Maturing a nanobody in the computer against a DUF427 domain-containing protein

A lysine on an exposed loop gives this site its character. It is followed by a glycine and an arginine, and a second arginine reaches in from a helix, so this part of the target is strongly positive. The target is a DUF427 domain-containing protein from Aurantimonadaceae, and the binder is a nanobody of 126 residues. Each mutant below was built on the best design so far, called the current lead. Every structure and every outcome here came from calculation; nothing was measured at the bench.

Target sequence: MTYASPAETRERITIEPSDRPVVVTFHDAVIASTKNSQILNEKGRDPVVYVPMGDVEMAFLEKTPKTTTCPFKGEASYWSISAEGAGAQDAIWAYESPREGVEAIAGHMAFDPRYFRVVVG
Starting nanobody: DVQLVESGGGLVQAGGSLRLSCAASGFTFSDYDMYWGRQAPGKGREWVSGIMWDGDFRAYASSVKGRFTISRDNAKNTLYLQMNNLKPEDTALYYCVKPREADDWDEMTFDENDYWGQGTQVTVSS

The two are predicted to dock like this:
């Protein structure tokens, strides 16, 4: 597998801390709430909000065997959420050991917008 | 509807070359990273190569690096794989692969739920 150099990563990705309120909901349930997010910007892509795991209701989540690999960010791990009447498989991810250049998202999770509403105040 | 139509496969002697093409339609091709995958007889699907939506980053499996070159022409909605110095172990059905969402690009590996073409057979004789 070819991986990006730190220089290639810096050409395409920036990460900025944010103190703006972020609320993540799933079928009207608040799954995460924080004022301490990391905003990942990538060339040609919409920004992705990364929420500290300590601000996520982890009791509703189940880690799954799914992994994927990004040449810039490293290996992503996945979680599902399920509750009576609703669920989303592999709909939350994290880079538990992010590569050089994206260290700021260590310990943070992102939420698939197909299943989650992510509101930034 | 997403359509991915691979072509350019065939029978070739070891050391030879082939150029695969994938005609894409049903989506905005230039928004998506694209991949080549393959499946040899009796084996699972293997990721081969990927290229970013703008063509500015390319990735290869270790088994093909230095021999295969991925490229794209966004004006023609076409993905390419130039395969040089082919070996018998390159024998496989080769698939063009589109990720389900444009925002999922940051995973240069493929997922079983991505869109796959019908495949084009490459057979390398010893």
């Amino acid at each position: 597998m070819t991986y990006a150099s730190p220089a290639e990563t810096r050409e395409r990705i920036t990460i900025e801390p944010s103190d703006r309120p972020v609320v993540v909901t799933f079928h009207d349930a608040v799954i995460a709430s924080t004022k301490n997010s990391q905003i990942l910007n990538e060339k040609g892509r919409d920004p992705v909000v990364y929420v500290p795991m300590g601000d996520v209701e982890m009791a509703f989540l189940e880690k799954t065997p799914k992994t994927t690999t990004c040449p810039f960010k490293g290996e992503a791990s996945y979680w599902s959420i399920s509750a009576e009447g609703a669920g989303a498989q592999d709909a939350i991810w994290a880079y538990e050991s992010p590569r050089e250049g994206v260290e700021a998202i260590a310990g943070h999770m992102a939420f698939d917008p197909r299943y989650f509403r992510v509101v930034v105040g | 509807d997403v359509q991915l139509v691979e072509s350019g496969g065939g029978l070739v002697q070891a050391g030879g070359s082939l150029r695969l093409s994938c005609a894409a339609s049903g989506f905005t091709f230039s928004d998506y990273d694209m991949y080549w995958g393959r499946q040899a007889p009796g084996k699972g699907r293997e990721w081969v190569s990927g290229i970013m939506w703008d063509g500015d980053f390319r990735a290869y499996a270790s088994s093909v690096k230095g021999r295969f070159t991925i490229s794209r022409d966004n004006a023609k909605n076409t993905l390419y794989l130039q395969m040089n110095n082919l070996k018998p172990e390159d024998t496989a059905l080769y698939y063009c692969v589109k990720p389900r969402e444009a925002d999922d690009w940051d995973e240069m590996t493929f997922d079983e739920n991505d869109y796959w073409g019908q495949g084009t057979q490459v057979t390398v004789s010893s």

Residues are numbered sequentially along each chain, not by an antibody scheme. The lysine is K43, its neighbours are G44 and R45, and the helical arginine is R12. Beside this charged patch lies a greasier one, with P71 and F72, and the target's first residues, M1 to A4, run along the edge. In the starting model, the nanobody met the positive patch with D33 from CDR1 and with W53, D54 and D56 from CDR2. F57, also in CDR2, covered the greasy patch, while CDR3 lay along the strand residues T68 to C70. This was the first current lead.

1. The first mutant carried D54N, in CDR2. It scored far below the current lead in the prediction, so the starting design stayed in place. D54 had formed salt bridges with the target's R12 and K43. Asparagine is close to aspartate in size but has no charge, which probably explains the drop. The model gave no trustworthy placement for N54, so its new contacts cannot be read.

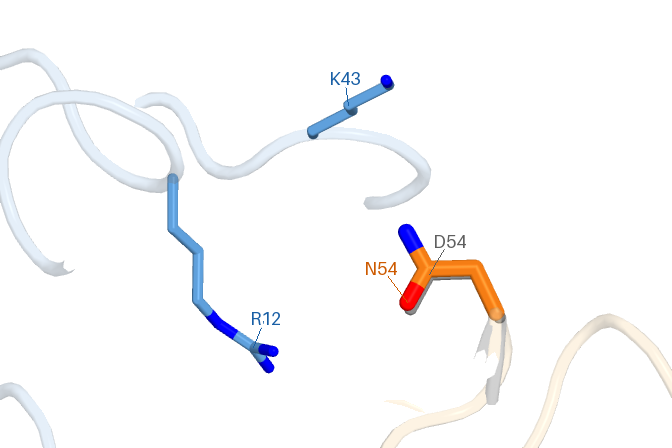
D54N in close-up, with the old side chain in gray, the new one in orange and the target's R12 and K43 in blue. In every panel, a dashed line is a polar contact in that particular model; the discussion ignores those that don't recur across predictions.

2. Next came D33N + D111S, one mutation in CDR1 and one in CDR3. The pair came out behind in the prediction, and the lead was kept. D33 had held a salt bridge with the target's R45, whereas D111 had made only slight contact with K66. Both mutations removed a negative charge facing a positive residue, a likely reason for the loss, but this mutant alone could not say which one mattered. Its modelled pose was too uncertain to show what replaced the old contacts.

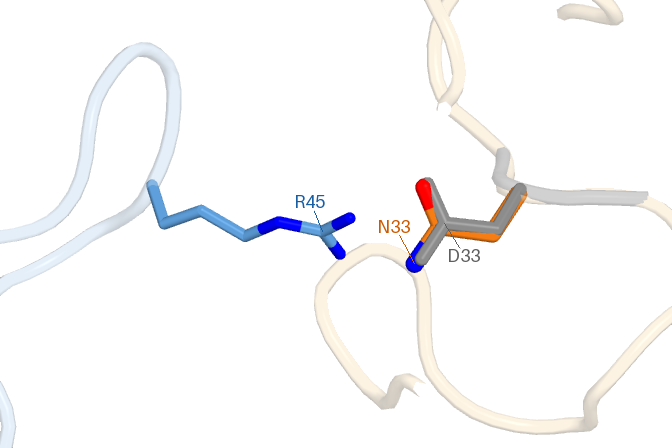
D33N laid onto the earlier design's pose, with the target's R45.

3. D33H tested the CDR1 position by itself. This mutant also scored below the current lead, which did not change. H33 made no lasting contact with the target, so the salt bridge to R45 was gone. The whole pose shifted too: W47 in the framework left M1, D54 lost its salt bridge with K43, and F57 moved off E8, though F57 now packed against T2 and Y3, and A59 against T2. Histidine lacks aspartate's negative charge, so it was presumably a poor partner for an arginine.

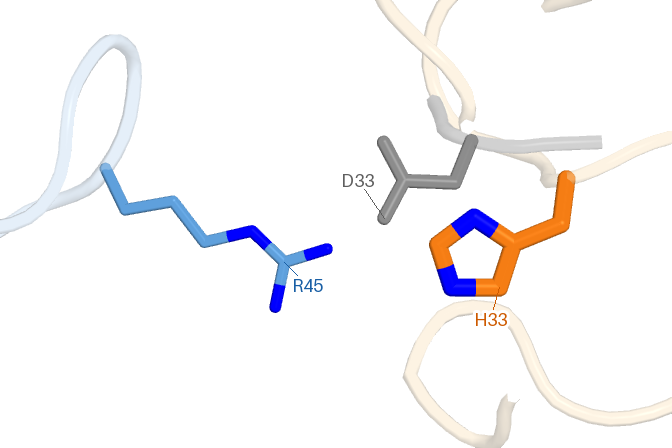
D33H in close-up, with the target's R45.

4. D111S was then tried alone in CDR3. In the prediction it came out about level with the current lead, so nothing was carried forward. Aspartate and serine alike only grazed the target's K66, and so weak a contact probably left little to lose. The result also bears on the second mutant: since D111S by itself cost almost nothing, D33N was the likelier source of that earlier loss.

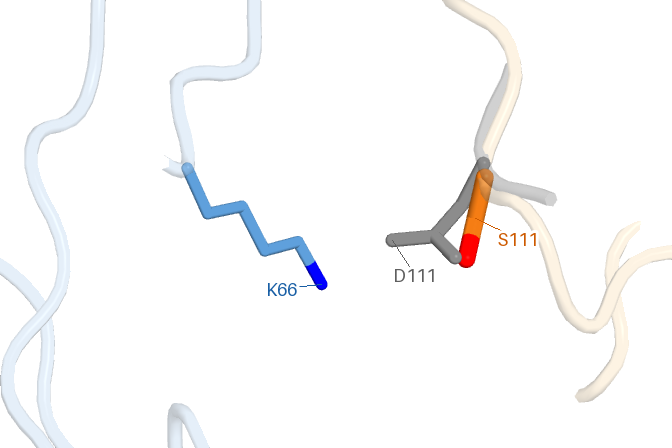
D111S in close-up, with the target's K66.

5. A59K + W105F joined a CDR2 mutation to one in CDR3. The mutant finished far behind in the prediction, and the lead stayed as it was. A59 had lightly touched the target's T2, and W105 had brushed E42, R45 and C70. Lysine is much longer than alanine and brings a positive charge, which may have suited that spot badly. Still, the two mutations arrived together and no reliable pose emerged, so neither could be blamed outright.

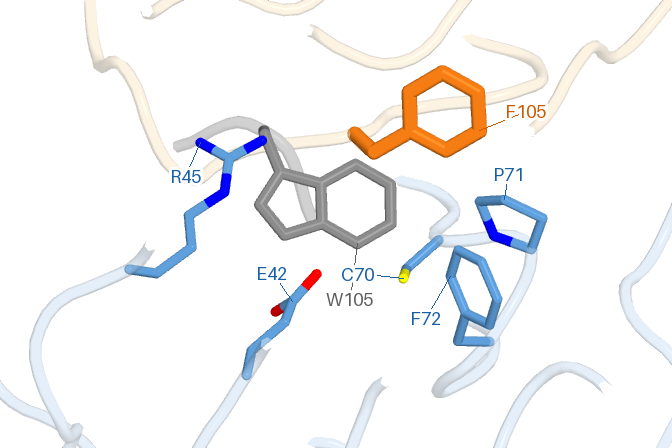
W105F laid onto the earlier design's pose, with the target's E42, R45, C70, P71 and F72.

6. At the same CDR2 position, A59P was made alone. It scored below the current lead, which was retained. The alanine's only contact had been a light one with T2, and the modelled position of P59 was not dependable. The contacts therefore do not explain the loss.

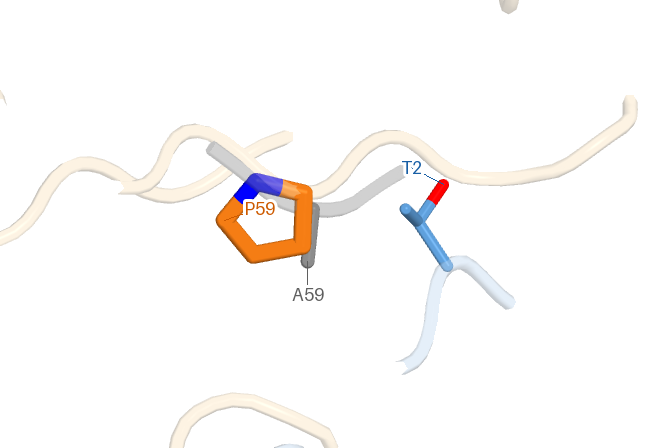
A59P in close-up, with the target's T2.

7. W53R + D54S changed two neighbours in CDR2. The prediction put this mutant far behind, and the lead was unchanged. W53 had lain against K43, G44 and R45, while D54 had paired with R12 and K43. The swap added a positive charge and removed a negative one in front of a positive patch, so repulsion is a reasonable inference. The model could not settle on a pose, and the two effects cannot be separated.

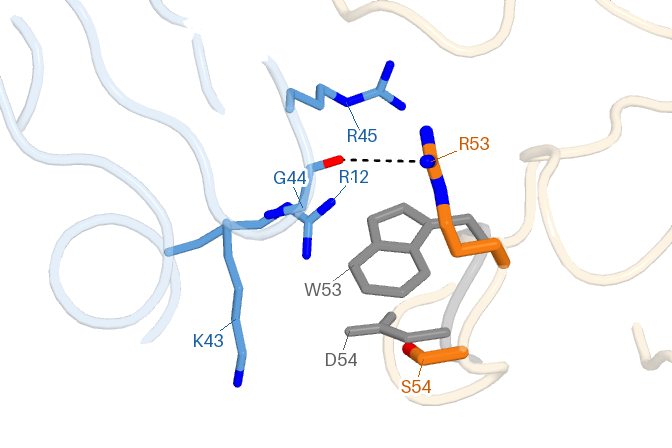
W53R and D54S in close-up, with the target's R12, K43, G44 and R45.

8. W53S + D54N altered the same pair without adding any charge. Again the mutant scored far below the current lead and was dropped. The broad aromatic surface over K43, G44 and R45 was gone, as was the negative charge facing R12 and K43. D54N had already done great harm alone, so the loss of charge could account for much of this result; what W53S added is unknown. Here too, the new contacts could not be read with confidence.

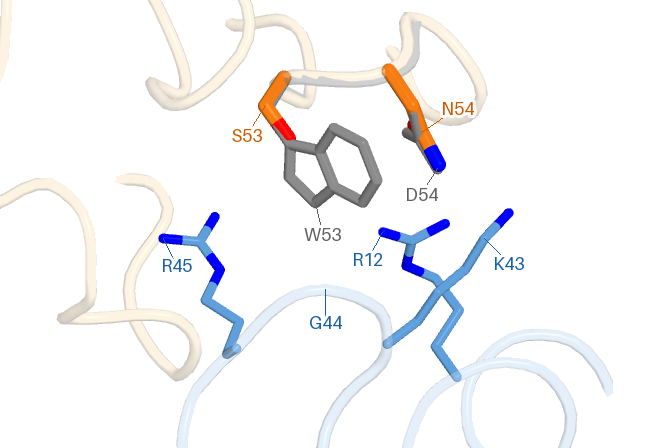
W53S and D54N laid onto the earlier design's pose, with the target's R12, K43, G44 and R45.

9. R100K, in CDR3, swapped one positive side chain for another. The mutant scored about the same as the current lead, which was kept. R100 had made no lasting contact; K100 sat near the target's R114, a residue of like charge. F57 also gained packing against Y3. With the charge unchanged, a flat result is unsurprising.

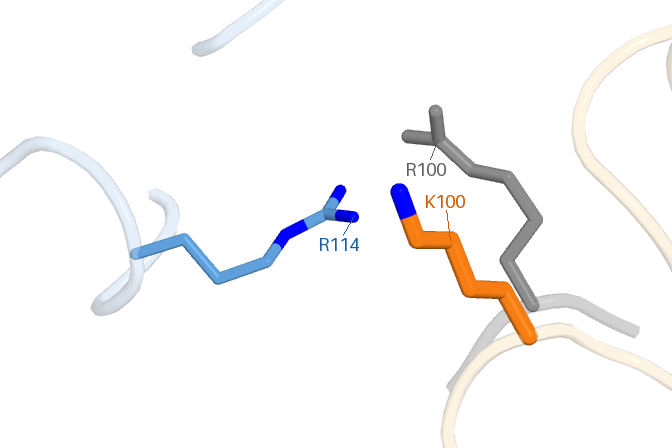
R100K in close-up, with the target's R114.

10. W105F + E107T made two changes in CDR3. This mutant came out ahead in the prediction and became the current lead. F105 now lightly touched P71 in place of the tryptophan's slight contacts with E42, R45 and C70. E107 had packed on T68 and hydrogen-bonded to T68 and Y78; T107 still packed on T68, and its side chain hydrogen-bonded to the backbone of T69. A small, neutral side chain may suit this threonine-lined stretch better than a charged one, but the gain belongs to the pair. The mutant also showed that W105F need not be harmful, which shifts suspicion for the fifth mutant towards A59K.

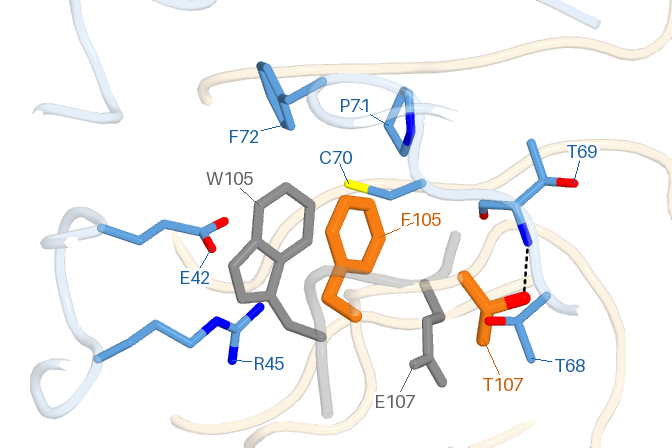
W105F and E107T in close-up, with the target's E42, R45, T68, T69, C70, P71 and F72.

11. T107E put glutamate back at that CDR3 position while F105 stayed. It scored below the current lead, so T107 was kept. E107 did find partners: it packed on T2, its side chain hydrogen-bonded to T2's backbone, and its own backbone bonded to that of T69. However, the contacts of T107 with T68 were lost, and so was the hydrogen bond from S62 to the backbone of M1. Glutamate's extra size and charge probably fitted less well here. With F105 present, threonine was therefore the better choice of the two.

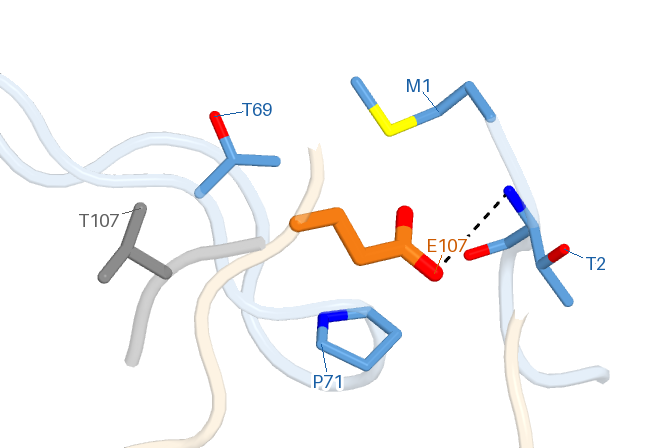
T107E in its new pose with the old binder laid over it, and the target's M1, T2, T69 and P71.

12. D54N + T107S paired a CDR2 mutation with one in CDR3. The mutant fell far behind in the prediction and was not carried forward. D54 had been holding R12 and K43, and T107 had been resting on T68 and bonded to T69. Losing the aspartate's charge is a sufficient suspect, given how D54N behaved alone. T107S could not be judged in this company, and the pose was too unsure to help.

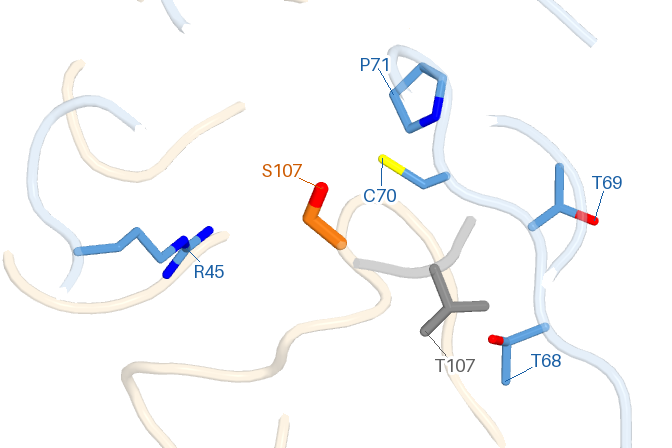
T107S laid onto the earlier design's pose, with the target's R45, T68, T69, C70 and P71.

13. F57N + T109V touched CDR2 and CDR3 together. It scored far below the current lead, which stood. F57 had packed on A4, E8, P71 and F72, whereas T109 had only skimmed T67, T68 and T69. Asparagine is smaller, polar and not aromatic, so it probably could not cover the greasy patch. That makes F57N the more likely culprit, though the mutations were never separated and the model offered no firm new contacts.

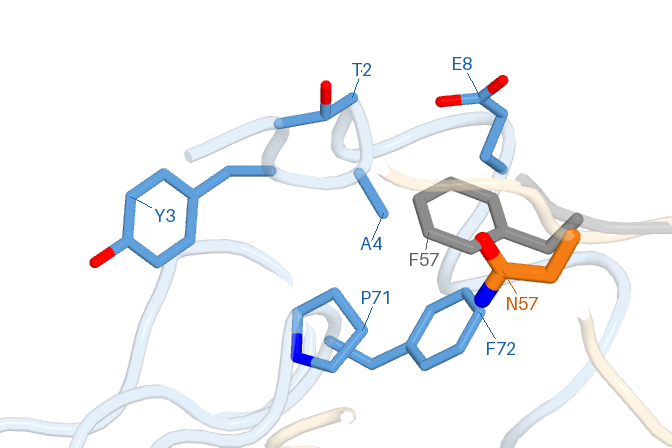
F57N laid onto the earlier design's pose, with the target's T2, Y3, A4, E8, P71 and F72.

14. W53V + D54Y returned to the CDR2 neighbours. The mutant came out far behind, leaving the lead as it was. W53 had covered K43 and G44, and D54 had bridged R12 and K43. Tyrosine is large and aromatic but normally uncharged, so it presumably could not replace the aspartate opposite two positive residues. The share due to W53V remains open, since the predicted pose was unreliable.

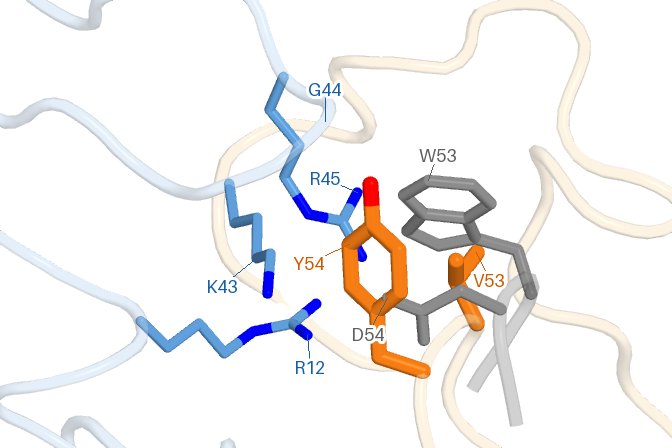
W53V and D54Y in close-up, with the target's R12, K43, G44 and R45.

15. M52I + R100D combined a CDR2 mutation with a CDR3 one. The prediction placed this mutant ahead, and it became the current lead. I52 packed on R12 and F72 just as M52 had. R100 had sat near the like-charged R114; D100 made no lasting contact, but the repulsion was gone, which may have helped. D56 gained a salt bridge with R12, and F57 gained packing on T2 and Y3, while E101 lost its salt bridge with R114 and S62 its bond to M1. The two mutations were not tested apart.

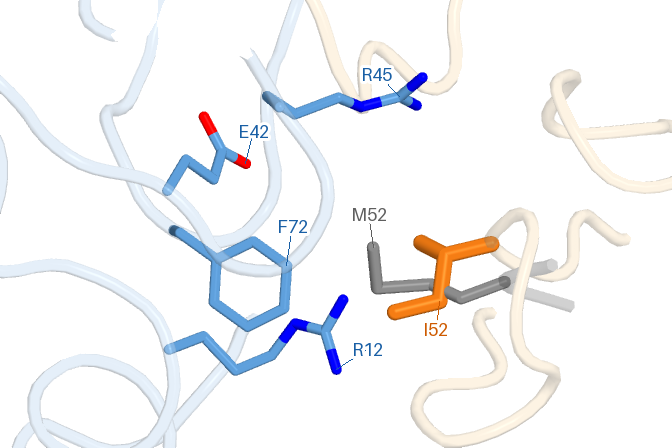
M52I in close-up, with the target's R12, E42, R45 and F72.

16. M108G removed a whole side chain from CDR3. The mutant scored far above the current lead and replaced it. M108 had packed on M1 and P71, with a backbone bond to T69; G108 only grazed M1. Elsewhere, the side chains of W53 and S62 gained hydrogen bonds to the backbones of K43 and M1, and D103's backbone gained one to R45. In exchange, D31's backbone bond to R45, D56's salt bridge with R12 and F57's packing on Y3 disappeared. Perhaps the smaller residue let the surrounding contacts settle better, but the contacts alone do not prove it.

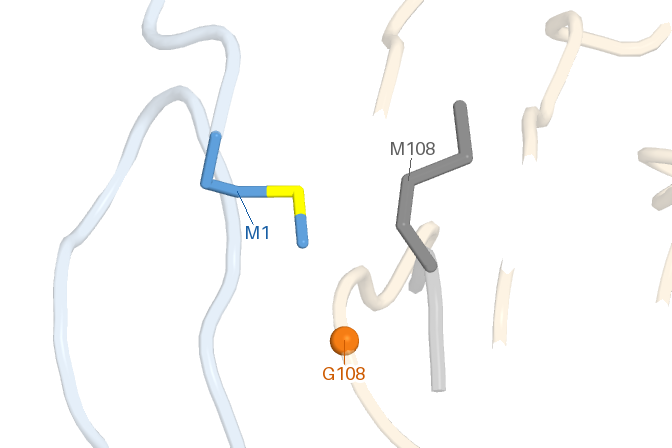
M108G in its new pose with the old binder laid over it, and the target's M1.

This last mutant was the best design overall, predicted to be far better than the start. It carried M52I, R100D, W105F, E107T and M108G.

Final nanobody: DVQLVESGGGLVQAGGSLRLSCAASGFTFSDYDMYWGRQAPGKGREWVSGIIWDGDFRAYASSVKGRFTISRDNAKNTLYLQMNNLKPEDTALYYCVKPDEADDFDTGTFDENDYWGQGTQVTVSS

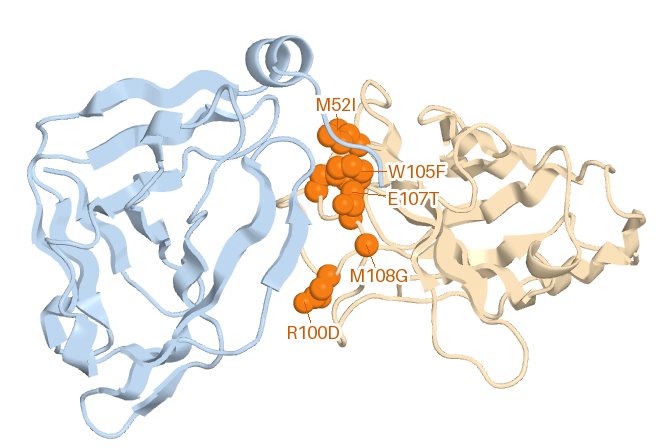
The whole final complex, with the target in pale blue, the binder in pale orange and the side chains that differ from the start as orange spheres.

What does this target want from a binder? The predictions favor negative charge opposite its positive patch. D54 mattered most clearly: asparagine failed there alone, and asparagine, serine and tyrosine all failed in pairs. D33, facing R45, also looked worth keeping. D56 paired with K43 in the final model but was never mutated. An aromatic at 57 over P71 and F72, and tryptophan at 53 over K43 and G44, appeared valuable, though both were tested only alongside other mutations. Position 52 accepted isoleucine against R12 and F72. In CDR3, threonine was favored over glutamate at 107, phenylalanine was acceptable at 105, and glycine at 108 brought a large predicted gain. Position 111 tolerated serine in the starting design, although D111 formed a salt bridge with K66 in the final one. The things to avoid are losing the aspartates at 33 and 54, replacing the small alanine at 59 with proline or, less certainly, lysine, and probably placing a positive charge at 100 near R114.